# Side-chain changes in a minibinder against a monooxygenase family protein

A loop glycine, a residue that offers a partner nothing but backbone, is the landmark of this site. The target is an antibiotic biosynthesis monooxygenase family protein from Gammaproteobacteria, and the binder is a helical miniprotein of 93 residues. All structures here are computer models, and all binding effects are predicted from them, not measured.

Target sequence: MYTVLYRWKIHHGKQDAFISGWEVITDHYLANHGALGARLHKISDNNFAAYAQWASKEARDIAFSLNDAPQQAVEKMQESIISSLYPIEMYVISDKLNYNKAKQSNA

Starting binder sequence: NSKKKRKINQKRFKKMLKILLAQDEGDSEEEFEKIAEKAFDPFMKARKIKDQKERLLAFLEVMKKAVDQKGSEKAKKNYESIKAAYERAVANQ

Here is the predicted structure of the unmutated complex.
Amino acid sequence: MYTVLYRWKIHHGKQDAFISGWEVITDHYLANHGALGARLHKISDNNFAAYAQWASKEARDIAFSLNDAPQQAVEKMQESIISSLYPIEMYVISDKLNYNKAKQSNA
Amino acid sequence: NSKKKRKINQKRFKKMLKILLAQDEGDSEEEFEKIAEKAFDPFMKARKIKDQKERLLAFLEVMKKAVDQKGSEKAKKNYESIKAAYERAVANQ
Repeated sequence: MYTVLYRWKIHHGKQDAFISGWEVITDHYLANHGALGARLHKISDNNFAAYAQWASKEARDIAFSLNDAPQQAVEKMQESIISSLYPIEMYVISDKLNYNKAKQSNA
Repeated sequence: NSKKKRKINQKRFKKMLKILLAQDEGDSEEEFEKIAEKAFDPFMKARKIKDQKERLLAFLEVMKKAVDQKGSEKAKKNYESIKAAYERAVANQ
């Protein structure tokens, strides 16, 4: 499984616009391009990170090459961003995320 | 205009197709162009499908035909990864 870590610095007062744009774009990739899921994290008021999962690097590259995310959401998210760090591309070599789900299901 | 828009869409499609087929310098450009020419209009038709399930399945059909025509193990592996992801998306609706 191929995963990507994104990090952004955003304009003061643009947190809700950024989160909303990110949610629409993420839902688009989940619904239309076989994305496996993502989490958005708040580091601080003006700094956010997202962890995104894909079946492969090729699956993500194919999805992005089509450039078909909702334009209004793309613009809203981009207008909220001061800067972005270079994405960190990773491959899962050990996966323990399901252990939390197993603990919840044992209730 | 529509001629210019078609050329842009073809360029984007070929970029996508090169990734799917794992096309490299050792592979025939002539055979790639034949696959791309055959697959482009079906791909553009599939993009216009409004129903999400139907659209994803139509994309898979276009990709499968291109992969079968290429015949390489790398292209098959890429297709199976994408197929599994798209089928999960369809099943979750």

That glycine, target G34, follows H33 just past the helix end formed by L30, A31 and N32. Binder helices 3 and 4 meet this patch. A second target helix, running from E58 to L66, is met by binder helices 1, 2 and 4, with target S56 in the loop before it and N67 and D68 in the loop after. Every change below is in the binder.

## S81D

The modeled complex suggests that S81D binds far more tightly than the starting design. On helix 4, the serine only grazes target A55 and S56, whereas the aspartate rests against S56. Its extra reach probably helps, and a carboxylate is a natural partner for a serine hydroxyl. This variant becomes the current lead.

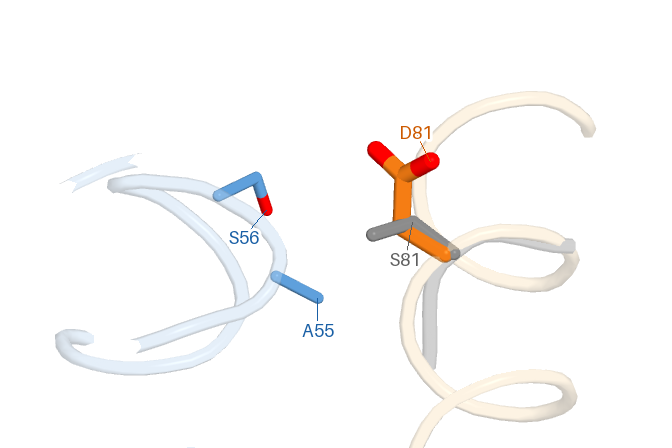
S81D beside target A55 and S56, with the old side chain in gray, the new one in orange and target residues in blue. Only one of the repeated predictions is pictured each time, with dashes for its possible hydrogen bonds; a bond that most other predictions lack is treated as absent in the text.

## R12Y and D81R

For predicted binding, R12Y with D81R is highly detrimental. In the lead, R12 on helix 1 lies against target L66 and N67, and binder D81 against target S56. The variant cannot be placed reliably, so there are no new contacts to read, and either change could be responsible. Neither is kept.

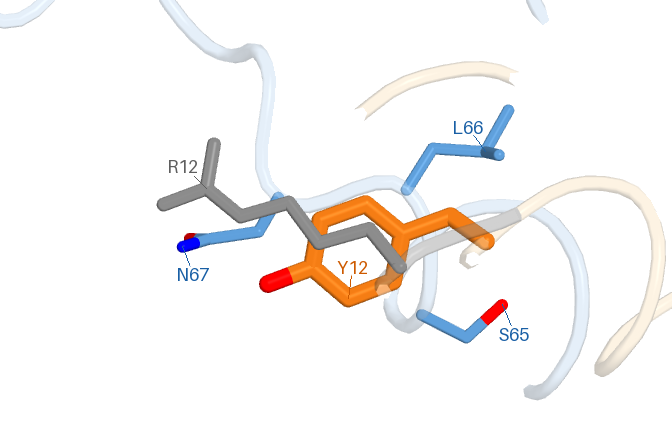
R12Y with target S65, L66 and N67.

## I82V and A85G

By the model's reckoning, the variant with I82V and A85G is a stronger binder than the current lead. Both changes trim helix 4. Valine keeps the isoleucine's contact with target A59, while glycine only brushes target G34 and L36 where alanine sat against G34. Binder D81 also gains a hydrogen bond to target S56. A flatter helix face may seat better, though the credit cannot be divided. Both changes are carried forward.

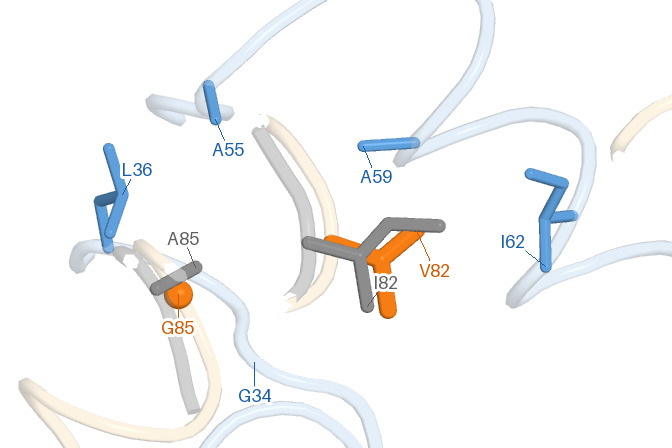
I82V and A85G among target G34, L36, A55, A59 and I62.

## M16E and Y86H

With M16E and Y86H, predicted engagement falls far below that of the current lead. Binder M16 on helix 1 covers target I62 and L66, and binder Y86 on helix 4 lies over target H33 and G34. The variant has no dependable pose. Putting a charge against two aliphatic side chains is a plausible cause, but the smaller ring could matter too. The lead stands.

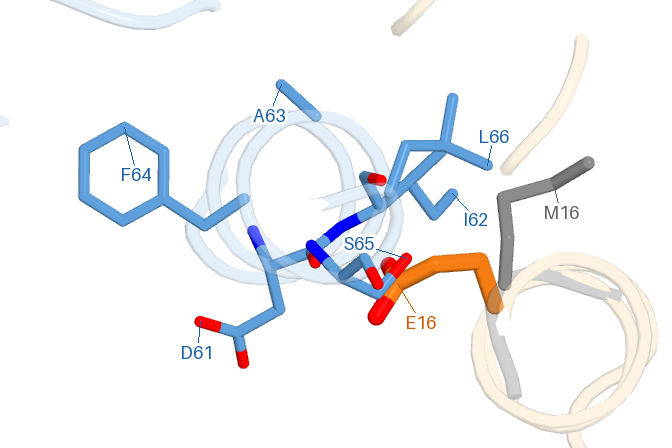
M16E, laid onto the earlier design's pose, beside target D61 through L66.

## G85N

G85N makes the binder's computed hold much looser. The glycine sits at the edge of contact with target G34 and L36, and with asparagine no convincing arrangement emerges. The likely reason is that helix 4 passes too near the target backbone to admit an amide side chain. Glycine stays.

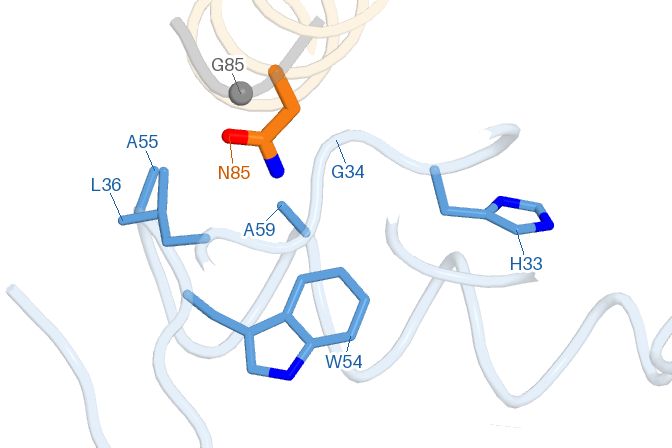
G85N near target H33, G34, L36 and W54.

## G85L

If the binder takes on G85L, its engagement is expected to be severely impaired. The glycine's light touch on target G34 and L36 again gives way to an uncertain placement. Leucine is close to asparagine in size but nonpolar, so their shared result points to bulk more than polarity. The change is dropped.

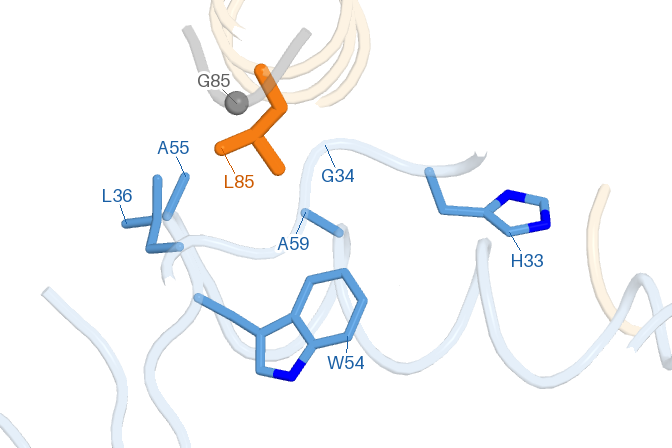
G85L near target G34, L36, W54 and A59.

## A89G

Modeling suggests that A89G greatly loosens binding. The alanine, late in helix 4, only skims target L30, and the glycine skims L30 and A31. Elsewhere, binder R12, K15 and Y86 lose their packing against target L66, S65 and G34, respectively. In exchange, binder R47 hydrogen-bonds to the backbone of target L66, and binder D81 meets target A55. Such scattered effects may reflect a less stable helix that reseats the binder. Alanine is retained.

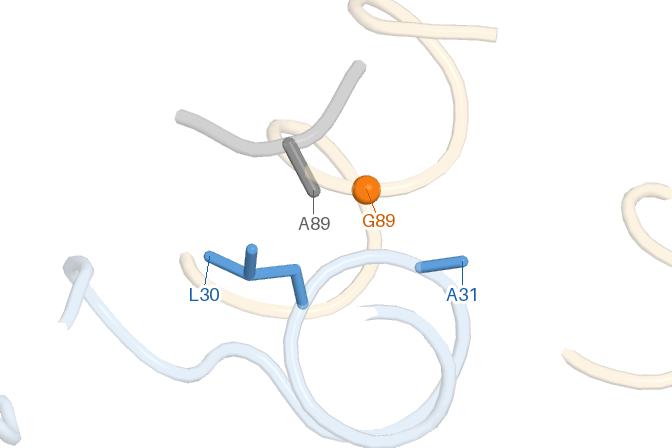
A89G beside target L30 and A31.

## L56E

L56E is strongly detrimental to predicted binding. The leucine on helix 3 presses against target N32, while glutamate makes only glancing contact with target L30 through H33. Presumably a useful nonpolar surface is lost, and the carboxylate gives up some water without finding a partner. The lead keeps its leucine.

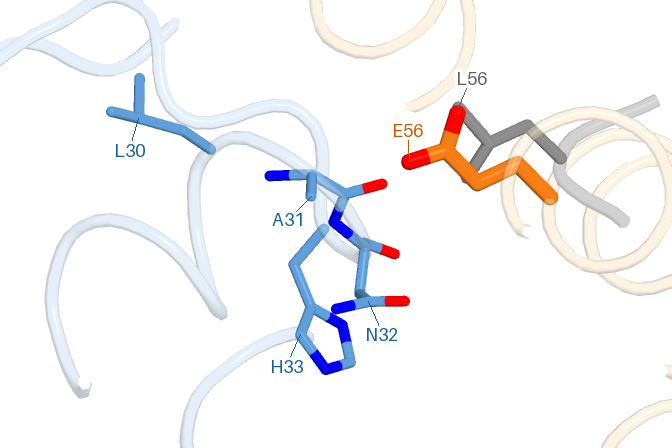
L56E facing target L30, A31, N32 and H33.

## R12A

The model rates the R12A variant a weaker binder than the current lead. Arginine lies along target L66 and N67 and hydrogen-bonds to the N67 backbone. Alanine retains only the L66 contact, so the loss probably comes from no longer reaching the loop. Arginine stays.

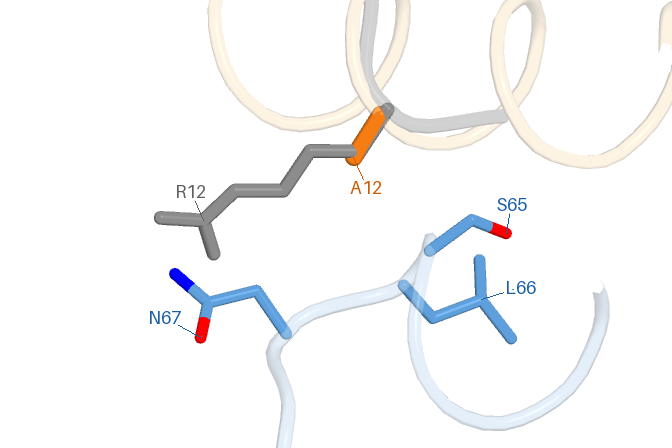
R12A next to target S65, L66 and N67.

## R55A and D81L

R55A and D81L together sharply reduce modeled engagement. Alanine on helix 3 gives up the arginine's hydrogen bond to target N32 and makes no lasting contact. Leucine still touches target S56 but cannot hydrogen-bond to it as aspartate does, and the binder shifts position. Two polar anchors vanish at once, so their separate costs are unknown. Neither change is kept.

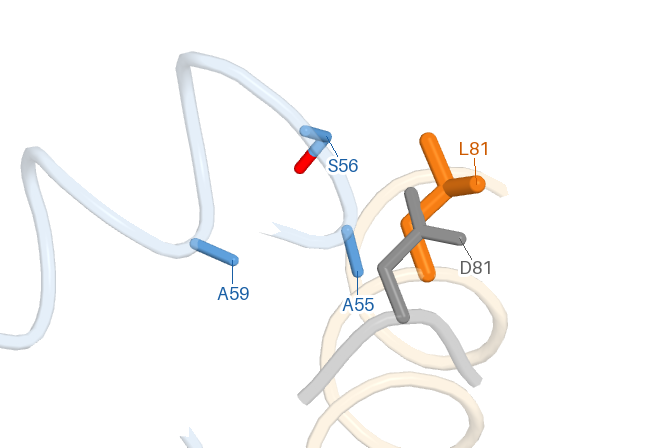
D81L with target A55, S56 and A59.

## F59K

F59K gives the binder a tighter predicted hold. The phenylalanine on helix 3 has no consistent contact with the target, whereas lysine hydrogen-bonds to the backbone of target N32. Carbonyls at the end of a helix suit a positively charged donor, although removing the aromatic ring could itself be the benefit. F59K joins the current lead.

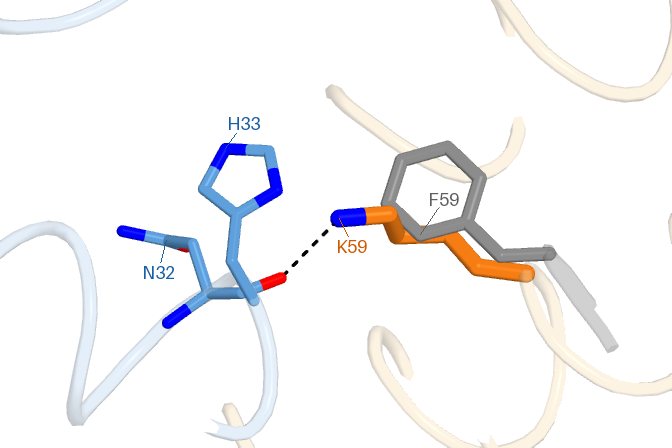
F59K beside target N32 and H33.

## D81E

If the binder takes on D81E, its engagement is predicted to suffer. Glutamate keeps both the packing and the hydrogen bond that aspartate makes with target S56, but its extra methylene brings the charge close to target E58. Repulsion between the two acids is the likely cost. Aspartate remains.

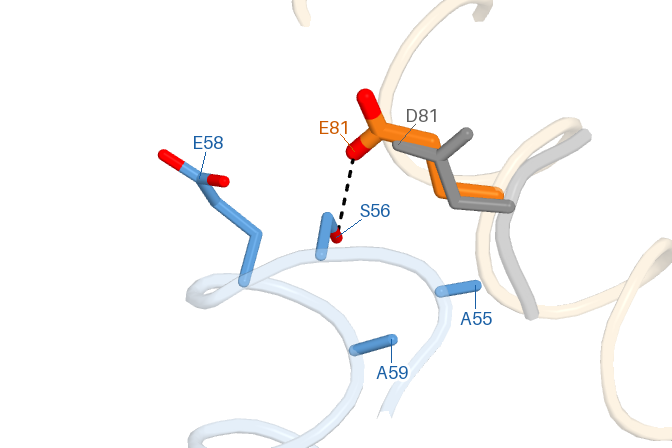
D81E among target A55, S56, E58 and A59.

## G85R

The modeled complex indicates much looser binding with G85R. Where glycine just reaches target G34 and L36, arginine leaves the binder without a trustworthy pose. Polar, nonpolar and charged replacements have now fared alike, consistent with a gap that takes little more than an alanine. The lead is unchanged.

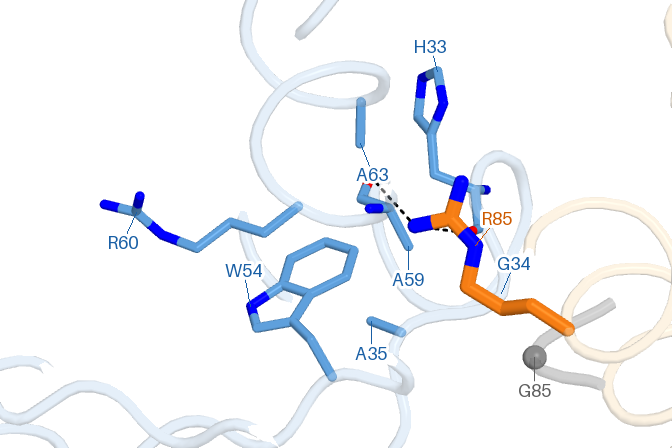
G85R near target G34, W54, A59 and R60.

## R12N and Y86Q

For computed binding, R12N with Y86Q is detrimental. Asparagine keeps contact with target L66 and hydrogen-bonds to its backbone, but loses the arginine's grip on target N67. Glutamine only brushes target N32, H33 and G34, where the tyrosine ring rested on the last two. A new backbone hydrogen bond between binder M16 and target S65 apparently does not compensate. Either change may carry the loss, and both are dropped.

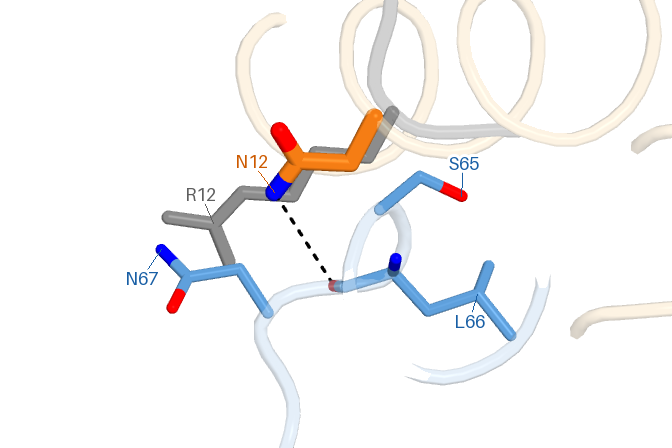
R12N alongside target S65, L66 and N67.

## K15L

By the model's estimate, the K15L variant binds about as well as the current lead. Either side chain on helix 1 lies against target S65, and the variant adds a backbone hydrogen bond between that serine and binder M16. The contact seems to rely on aliphatic carbons more than on charge. The lead keeps lysine.

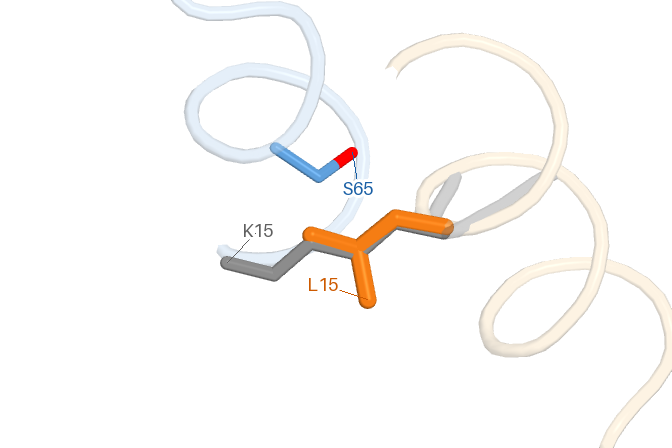
K15L against target S65.

## L56Y

With L56Y, predicted engagement is greatly reduced. Leucine simply leans on target N32, while tyrosine contacts target A31 and N32 and hydrogen-bonds to the backbone of L30, A31 and G34. These richer contacts do not explain the result, though the larger ring may be costly to accommodate. Leucine stays.

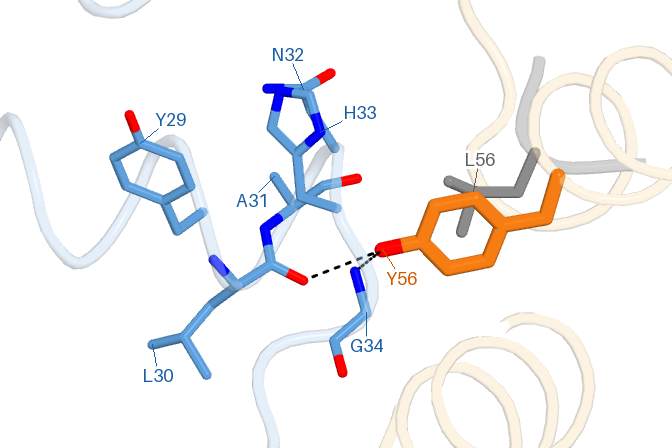
L56Y beside target Y29 through G34.

## K59A

K59A leaves the computed hold about the same. Alanine loses the lysine's hydrogen bond to the backbone of target N32 and has no persistent contact of its own. Meanwhile binder R47, on helix 2, gains hydrogen bonds to that backbone and to target H33. The arginine may be standing in, or the earlier gain may have come mostly from removing phenylalanine. Lysine is retained.

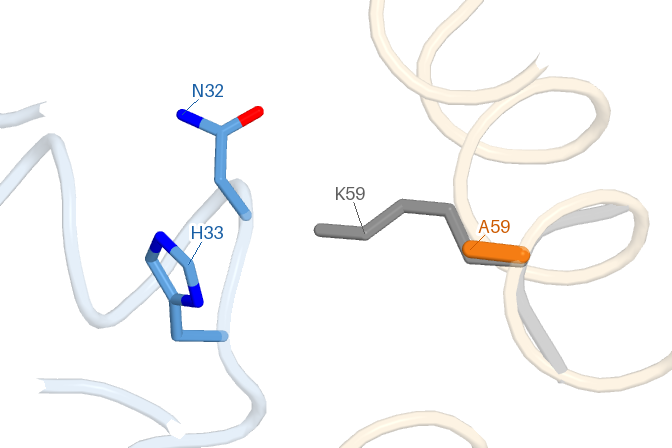
K59A near target N32 and H33.

## What this target wants from a binder

The best design overall carries S81D, I82V, A85G and F59K. It has a confidently modeled interface and is predicted to bind far better than the start.

Final binder sequence: NSKKKRKINQKRFKKMLKILLAQDEGDSEEEFEKIAEKAFDPFMKARKIKDQKERLLAKLEVMKKAVDQKGSEKAKKNYEDVKAGYERAVANQ

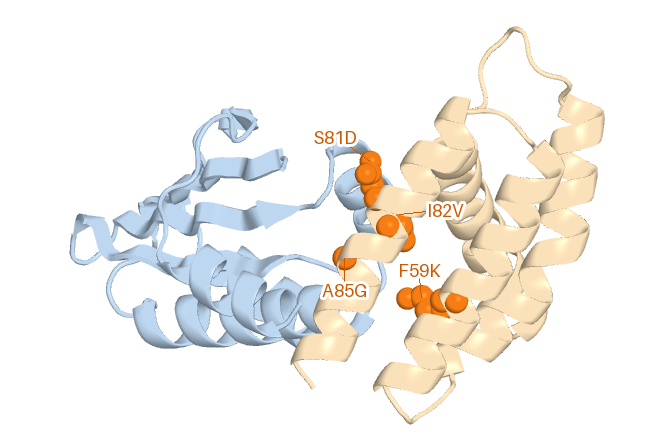
The whole final complex, with the target in pale blue, the binder in pale orange and side chains that differ from the start as orange spheres.

On helix 4, the predictions favor a low profile and a short acid. Aspartate at binder position 81 hydrogen-bonds to target S56, while glutamate strays toward target E58. Valine at binder position 82 and glycine at 85 are favored as a pair, and asparagine, leucine and arginine at 85 are best avoided. The preference for glycine is local, since position 89 does much better with alanine. Binder Y86 covers target H33 and G34, although no variant tests it alone.

Around target N32, the models prefer leucine at binder position 56 to either glutamate or tyrosine, with binder R55 supplying a hydrogen bond. At binder position 59, lysine improves on phenylalanine, and alanine serves about equally well.

Along the second target helix, the favored design covers I62 and L66 with the nonpolar binder residues M16, I19, L20 and F43. Binder R12 reaches the backbone of target N67 and is better left long, while binder position 15 accepts lysine or leucine. At either end, binder K74 and R47 form modeled salt bridges with target E58 and D68, framing the nonpolar patch with complementary charge.